The target was a CdiI immunity protein domain-containing protein from Streptomyces.

Target sequence: MREQIISAVQALSDPDHQRRVWIERQYPHPGYFDDLTMNIHILYDDTAVLDDPSAAIGTTLRDASEARTIQCLADRLDEILDALEPEADEAAYLGHPLWPGVVEAAAQAHAALTR

Starting minibinder: SRAREAHQAAIRALELLEEREDAERERMAELLEEARGHSPDESSPAETLRVFGRLASGFGEFKAFKGSRGEDYSPEAAENIREFLMEYYRLKRQ

A model of the two together, with the target as the first chain:
């Protein structure tokens, strides 16, 4: 689902949201929930858009430009997943030297998807 | 092994969620039974990835994971789900 992809990359592109919602659990209304894990599940599992972004052109992605930004995000996520132990908490991800690259790649993907 | 630890984390998360979810208890019990019937150390890597894929998809079905988490939120379950999923996605890329 394209809208789920946009929502996930938006959350990954927004450090203030990540701190406020994921770390401090300041939710805007009852019934709201978000965390790192749910957004990663959207991209790797629910939509699987990270598996082969070029194969998603014509369905959830419009063109090669969008697919390149999603591939870049996939590469940044693969690097930090490899760098951290499985037990790492959200703060370990957000504080990792590789995390700003994830944020930037997510911001570029979000910009491409919303143009 | 990392696969064994991730598998144990998935099992622990399912145990915690089963205790908290009346409407989804039967589904969680079925998934938990499948998980407990698998041993990464005694299975091929391909079989382990298939089981892990079913577990990852199963977590996506549960309200406690997908946003009905208010008073149902469990920090311990969330930590175990994160540990499992991050290792599964790391393995999947290999």
């Amino acid at each position: 689902m394209r809208e789920q992809i946009i929502s996930a990359v938006q959350a990954l592109s927004d450090p203030d949201h990540q701190r406020r919602v994921w770390i401090e659990r300041q939710y805007p209304h009852p019934g709201y929930f978000d965390d790192l894990t749910m957004n990663i599940h959207i991209l790797y599992d629910d939509t699987a858009v990270l598996d082969d972004p070029s194969a998603a052109i014509g369905t959830t992605l419009r063109d090669a430009s969008e697919a390149r930004t999603i591939q870049c995000l996939a590469d940044r996520l693969d690097e930090i997943l490899d760098a951290l132990e499985p037990e790492a908490d959200e703060a370990a991800y957000l504080g990792h030297p590789l995390w700003p690259g994830v944020v930037e790649a997510a911001a570029q993907a979000h910009a491409a998807l919303t143009r | 092994s990392r696969a064994r630890e991730a598998h144990q984390a998935a099992i622990r998360a399912l145990e915690l969620l089963e205790e908290r979810e009346d409407a989804e208890r039967e589904r969680m019990a079925e998934l938990l039974e499948e998980a407990r019937g698998h041993s990464p150390d005694e299975s091929s890597p391909a079989e382990t990835l298939r089981v892990f894929g079913r577990l990852a998809s199963g977590f996506g079905e549960f309200k406690a994971f997908k946003g009905s988490r208010g008073e149902d939120y469990s920090p311990e379950a969330a930590e175990n789900i994160r540990e499992f999923l991050m290792e599964y996605y790391r393995l999947k890329r290999q």

All structures and changes in binding reported here were predicted, not measured.

## Step 1: p.Arg82Leu

Against the starting design, the p.Arg82Leu variant lost heavily on predicted affinity. In binder helix 4, Arg82 had hydrogen-bonded to the backbone of target Ala88 and rested against target Asp89. With leucine there, the binder could not be placed reliably. A leucine side chain cannot donate a hydrogen bond, which probably contributed. The starting design remained the working design.

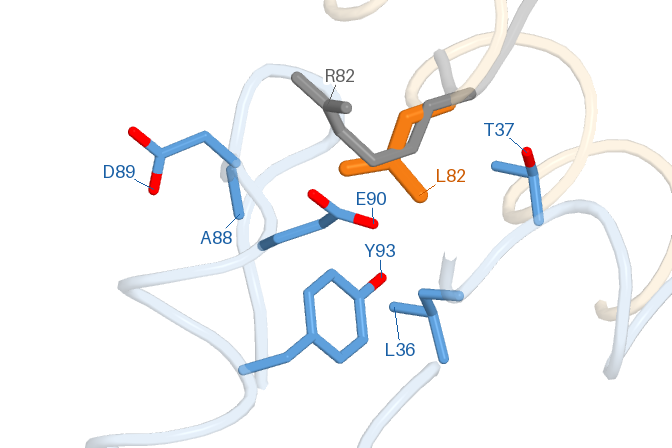
p.Arg82Leu near target Ala88 and Asp89, with the old side chain in gray, the new one in orange and target residues in blue. Throughout, dashed lines are the polar contacts of just the one model drawn; only those that persist from model to model count as bonds in the text.

## Step 2: p.Ala56Lys

Once the binder acquired p.Ala56Lys, the complex was predicted to be far less stable. Ala56, in binder helix 3, had hydrogen-bonded through its backbone to target His41. The variant had no dependable binding arrangement to inspect, but a long side chain may not have fitted where the backbone approached so closely. The mutation was dropped.

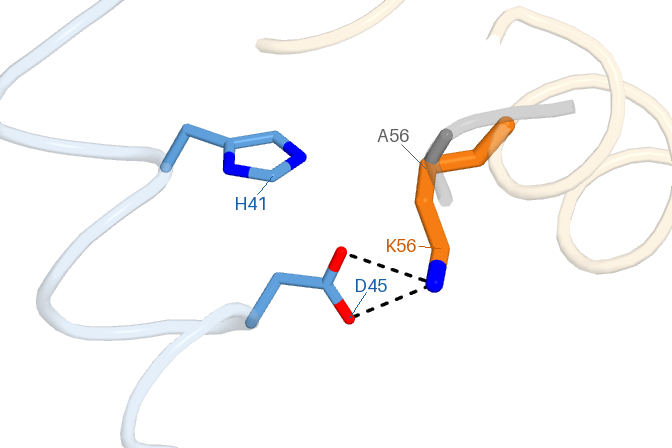
p.Ala56Lys beside target His41 and Asp45.

## Step 3: p.Tyr73Asp and p.Arg82Tyr

Following p.Tyr73Asp and p.Arg82Tyr, the binder was predicted to bind much more weakly. Its loop residue Tyr73 had lain against target Arg25 and Phe33, while its Arg82 had engaged target Ala88 and Asp89. The new complex was too uncertain to read. Losing either the loop's aromatic packing or the arginine's hydrogen bond could have been responsible, and neither mutation was kept.

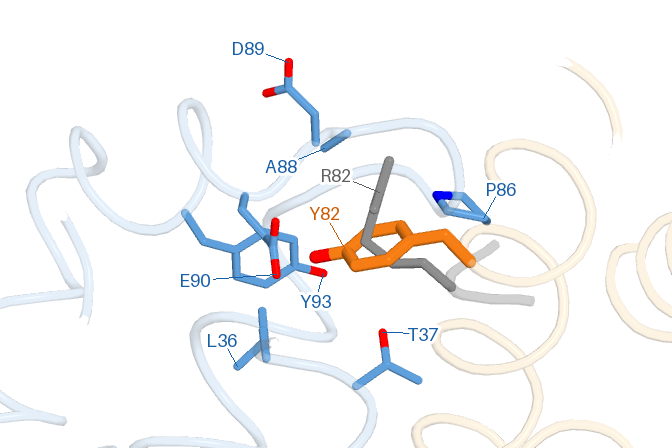
p.Arg82Tyr among target Pro86, Ala88, Asp89 and Tyr93.

## Step 4: p.Glu79Arg and p.Glu87Leu

With p.Glu79Arg and p.Glu87Leu in place, predicted binding rose. In binder helix 4, Glu79 had made no lasting contact, and Arg79 only grazed target Glu87. Binder Leu87 sat against target Pro86, as the glutamate had. Leucine plausibly suited the nonpolar proline ring, and reduced negative charge may have suited this acidic target loop, but the effects could not be separated.

The binder also shifted. Its Lys63 gained packing with target Phe33, a salt bridge to Asp35 and a hydrogen bond to Thr37. Binder Glu5 left the like-charged target Glu87, binder Arg2 left target Pro86, and binder Ala56 lost its hydrogen bond. Both mutations entered the working design.

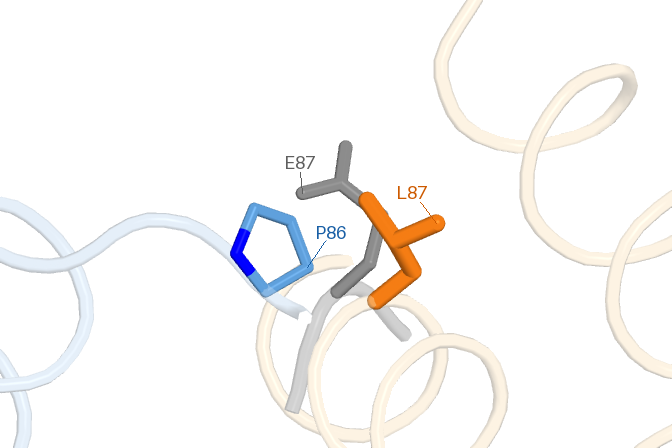
p.Glu87Leu beside target Pro86.

## Step 5: p.Ala56Tyr and p.Leu87Phe

For binding to the target, p.Ala56Tyr with p.Leu87Phe was computed to be strongly unfavorable. Binder Ala56 had only brushed target His41, and binder Leu87 had covered target Pro86. No trustworthy placement emerged for the variant. Either aromatic ring may have been too bulky for its site, and both mutations were discarded.

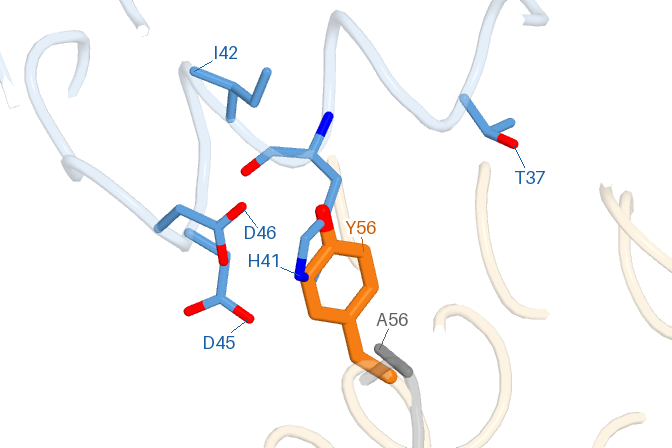
p.Ala56Tyr near target His41, Ile42 and Asp45, with the variant superimposed on the earlier design's pose.

## Step 6: p.Lys63Ile

Against the working design, the p.Lys63Ile variant lost by a wide margin on predicted affinity. From binder helix 3, Lys63 had reached target Phe33, Asp35 and Thr37, whereas isoleucine touched only target Met38. Binder Arg82 also lost contacts with target Glu87 and Asp89. The new hydrophobic contact apparently could not replace lysine's packing, salt bridge and hydrogen bond, so lysine stayed.

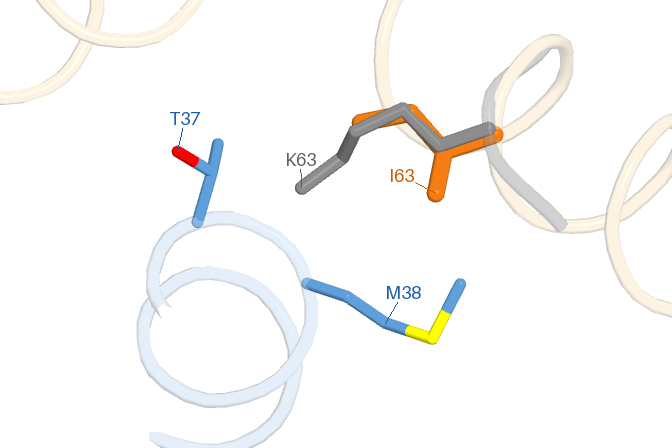
p.Lys63Ile near target Thr37 and Met38, with the old binder superimposed on the new pose.

## Step 7: p.Met86Ile and p.Leu87Phe

When the binder acquired p.Met86Ile and p.Leu87Phe, the modelled complex became much less stable. Met86, in binder helix 4, had nestled among target Leu36, Thr37, Pro86 and Tyr93, but isoleucine met only target Leu81. The binder shifted, and its Phe87 found no steady partner in place of target Pro86. Short, branched isoleucine may have lacked methionine's reach, although the phenylalanine could also have caused the loss. Neither was kept.

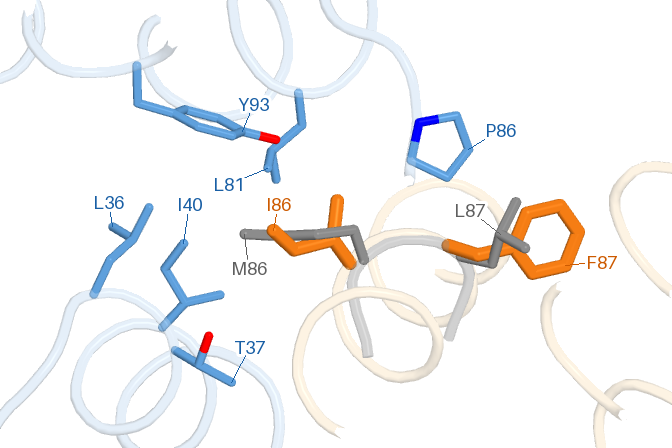
p.Met86Ile and p.Leu87Phe among target Leu36, Leu81, Pro86 and Tyr93.

## Step 8: p.Glu83Arg

Following p.Glu83Arg, the binder was predicted to bind more strongly. Glu83, in binder helix 4, had lain against target Pro86 and Glu87, bringing negative charges together. Arginine preserved that packing and formed a salt bridge with target Glu87, so turning repulsion into attraction was the likely benefit. Binder Met86 also gained contact with target Leu81, and binder Arg90 traded backbone hydrogen bonds for a salt bridge to target Asp82. The mutation joined the working design.

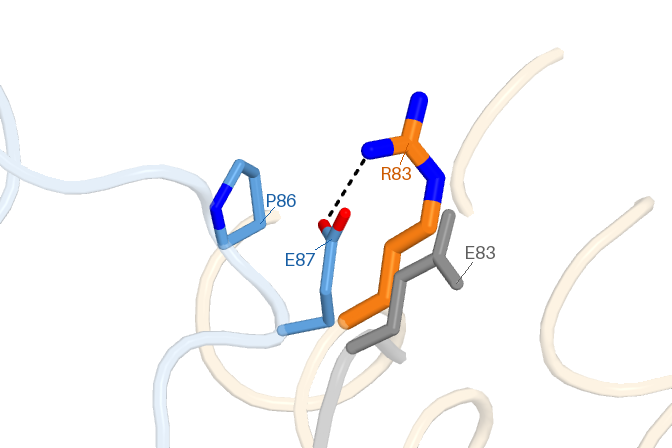
p.Glu83Arg beside target Pro86 and Glu87.

## Step 9: p.Leu85Gln

The predicted effect of p.Leu85Gln on target binding was unfavorable. Leu85, in binder helix 4, had packed against target Thr37, and glutamine hydrogen-bonded to it instead. Among other adjustments, binder Met86 lost contact with target Leu81. A polar amide gives up water on entering an interface, and the new bond may not have repaid that cost. Leucine was retained.

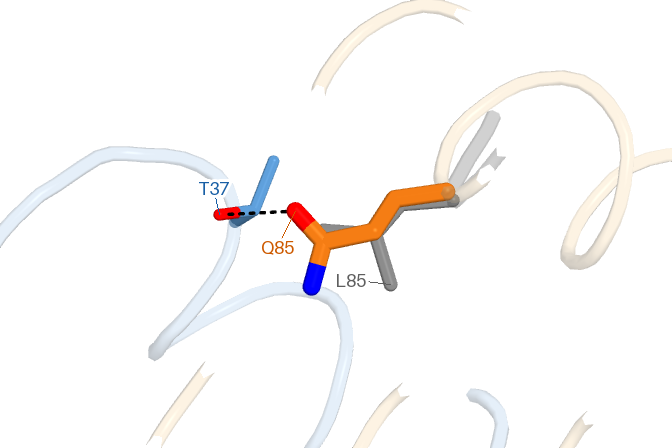
p.Leu85Gln next to target Thr37.

## Step 10: p.Met86Arg

Against the working design, the p.Met86Arg variant fell far behind on predicted affinity. Binder Met86 had fitted among target Leu36, Ile40, Leu81, Pro86 and Tyr93. Arginine added hydrogen bonds to target Thr37, Tyr93 and the Ala88 backbone, but gave up Leu36 and Ile40. Placing a charge in this largely hydrophobic patch probably cost more than those bonds returned. The mutation was dropped.

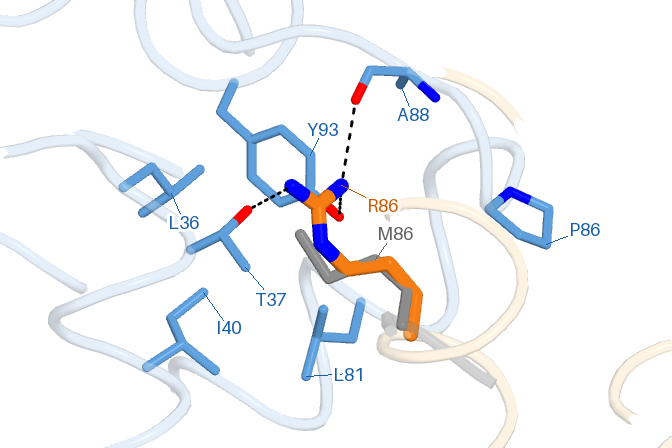
p.Met86Arg among target Leu36, Thr37, Ile40, Ala88 and Tyr93.

## Step 11: p.Ala56Ile and p.Lys92Arg

After the binder acquired p.Ala56Ile and p.Lys92Arg, the complex was expected to be far less stable. Binder Ala56 had skimmed target His41, and Lys92, in binder helix 4, had formed a salt bridge with target Asp45. The variant could not be positioned with confidence. Crowding at binder position 56 would fit the earlier lysine and tyrosine results, but Arg92, although still positive, could not be excluded as a cause. Both were discarded.

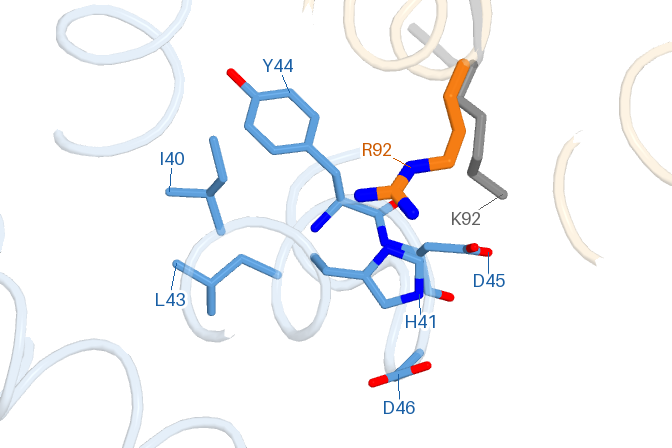
p.Lys92Arg near target Tyr44, Asp45 and Asp46, with the variant overlaid on the earlier design's pose.

## Step 12: p.Arg50Ala and p.Gly60Ile

Following p.Arg50Ala and p.Gly60Ile, the binder was predicted to bind about as strongly as before. Both lay in binder helix 3, where position 50 had no steady target contact in either form. Binder Gly60 had scarcely reached target Met38, while isoleucine packed against target Met38 and His41. However, binder Lys63 lost target Phe33, and binder Lys92 lost its salt bridge to target Asp45. Gains and losses may have cancelled, and the working design was unchanged.

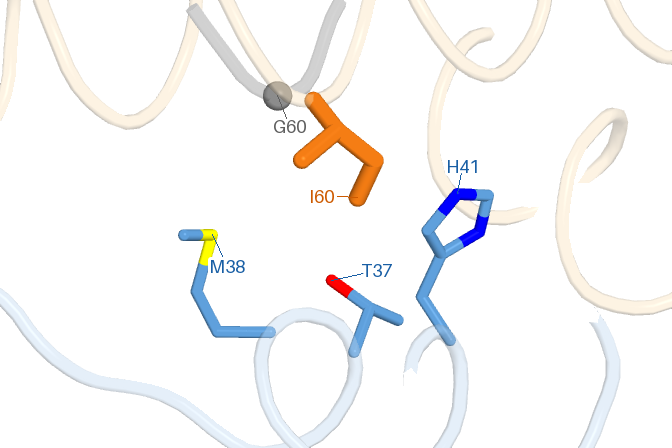
p.Gly60Ile beside target Thr37, Met38 and His41.

## Step 13: p.Arg90Ala

With p.Arg90Ala in place, predicted binding fell. Arg90, in binder helix 4, had formed salt bridges with target Asp78 and Asp82 and leaned on target Leu81. Alanine kept none of these. Binder Arg93 took over target Leu81 and Asp82 but lost its hydrogen bond to the backbone of target Leu50, so the compensation appeared incomplete. Arg90 stayed.

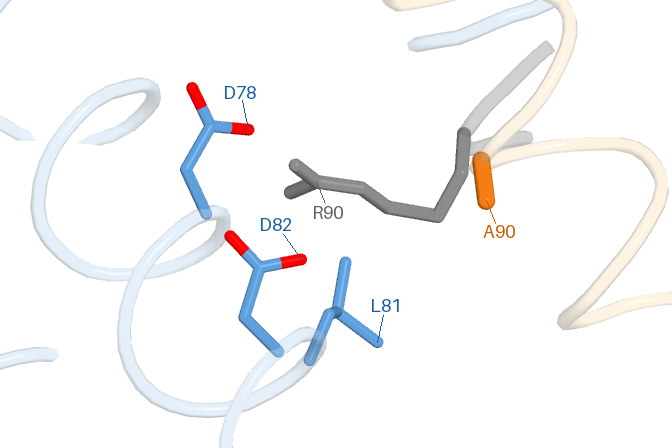
p.Arg90Ala opposite target Asp78, Leu81 and Asp82.

## Step 14: p.Ala23Glu

For target binding, p.Ala23Glu had essentially no computed effect. Position 23 lay in a binder loop, where neither alanine nor glutamate made lasting contact with the target. The added charge was presumably too distant to matter, and it was not carried forward.

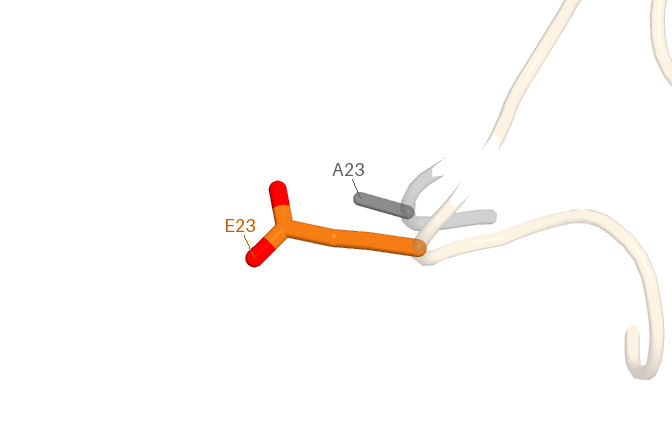
p.Ala23Glu, with no target residue near enough to be drawn.

## Step 15: p.Gly60Ile and p.Asp72Glu

Against the working design, the variant with p.Gly60Ile and p.Asp72Glu roughly tied on predicted affinity. Binder loop position 72 had no steady target partner before or after. Binder Ile60 again met target Met38 and His41, with the same losses at binder Lys63 and Lys92 as in step 12. The repeat suggested that this extra packing brought no net gain. Neither mutation was adopted.

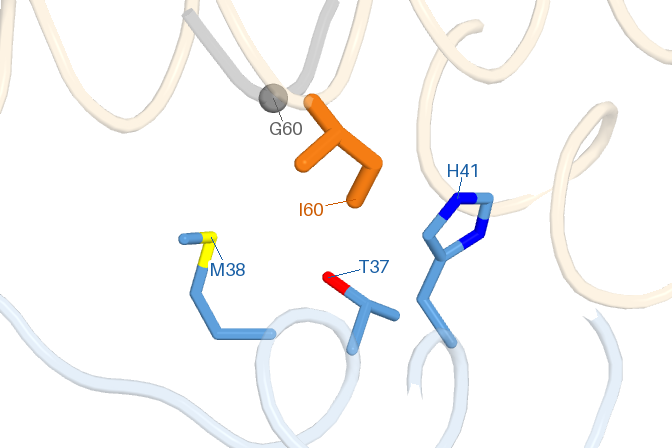
p.Gly60Ile facing target Thr37, Met38 and His41.

## Step 16: p.Arg82Leu and p.Arg83Lys

Once the binder carried p.Arg82Leu and p.Arg83Lys, the modelled complex was less stable. Binder Lys83 preserved arginine's packing and its salt bridge to target Glu87. Binder Leu82 still touched target Asp89, but the hydrogen bonds to the backbone of target Glu87 and Ala88 were gone. Together with step 1, this pointed to Leu82 as the likelier cause, although Lys83 was not tested alone. Both arginines stayed.

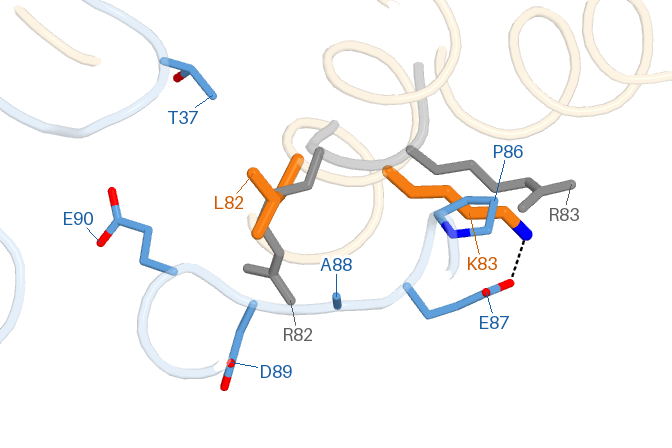
p.Arg82Leu and p.Arg83Lys along target Pro86, Glu87, Ala88 and Asp89.

## Step 17: p.Lys63Arg

Following p.Lys63Arg, the binder was predicted to bind far more weakly. Arginine kept the salt bridge to target Asp35, but lost target Phe33 and touched target Thr37 without hydrogen-bonding to it. Binder Met86 also lost target Tyr93. Positive charge alone thus seemed insufficient, and arginine's broad, flat tip may have fitted less well than lysine's compact amine. The mutation was dropped.

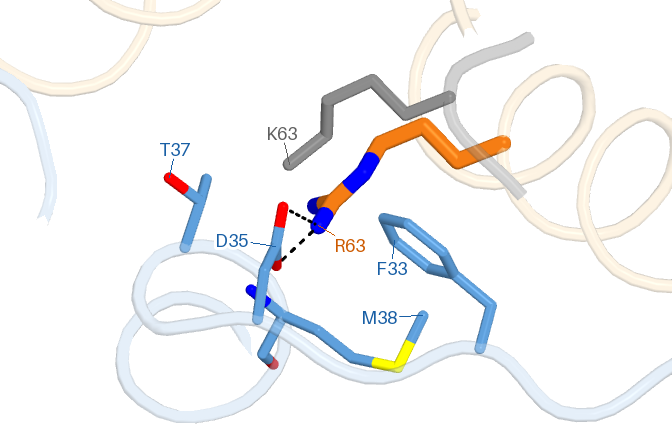
p.Lys63Arg among target Phe33, Asp35 and Thr37.

## Final design

The best design carried p.Glu79Arg, p.Glu83Arg and p.Glu87Leu. It was predicted to bind far better than the starting design, with a confidently modelled interface.

Final sequence: SRAREAHQAAIRALELLEEREDAERERMAELLEEARGHSPDESSPAETLRVFGRLASGFGEFKAFKGSRGEDYSPEAARNIRRFLMLYYRLKRQ

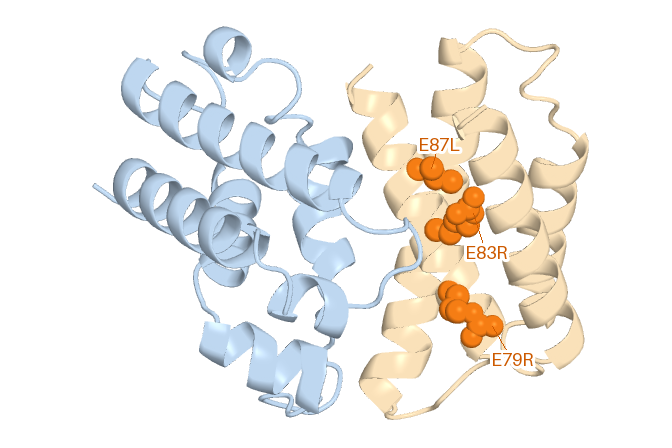
The whole final complex, with the target in pale blue, the binder in pale orange and side chains that differ from the start as orange spheres.

The predictions favored a binder whose helix 4 combined hydrophobic packing with positive charges facing the target's acidic residues. Flexible, nonpolar Met86 on the binder suited the patch around target Leu36, Ile40, Leu81 and Tyr93. Binder Leu85 suited target Thr37, and binder Leu87 covered target Pro86, though its benefit was seen only together with Arg79.

Arginine was favored at binder position 82 for the backbone of target Glu87 and Ala88, at 83 for the charge of target Glu87, and at 90 for target Asp78 and Asp82. In binder helix 3, lysine at 63 outperformed both isoleucine and arginine, engaging target Phe33, Asp35 and Thr37 at once. Binder Tyr88, Tyr89, Lys92 and Arg93 extended the interface around target His41, Tyr44 and Asp45, but none was varied alone.

The predictions argued against a negative charge at binder position 83, glutamine at 85, arginine at 86, and trading Arg82 or Arg90 for a nonpolar residue. Larger residues at 56 and phenylalanine at 87 also appeared only in much weaker predicted binders, though mostly alongside other mutations. An added hydrogen bond or hydrophobic contact was not enough to improve predicted binding when it displaced well-suited interactions.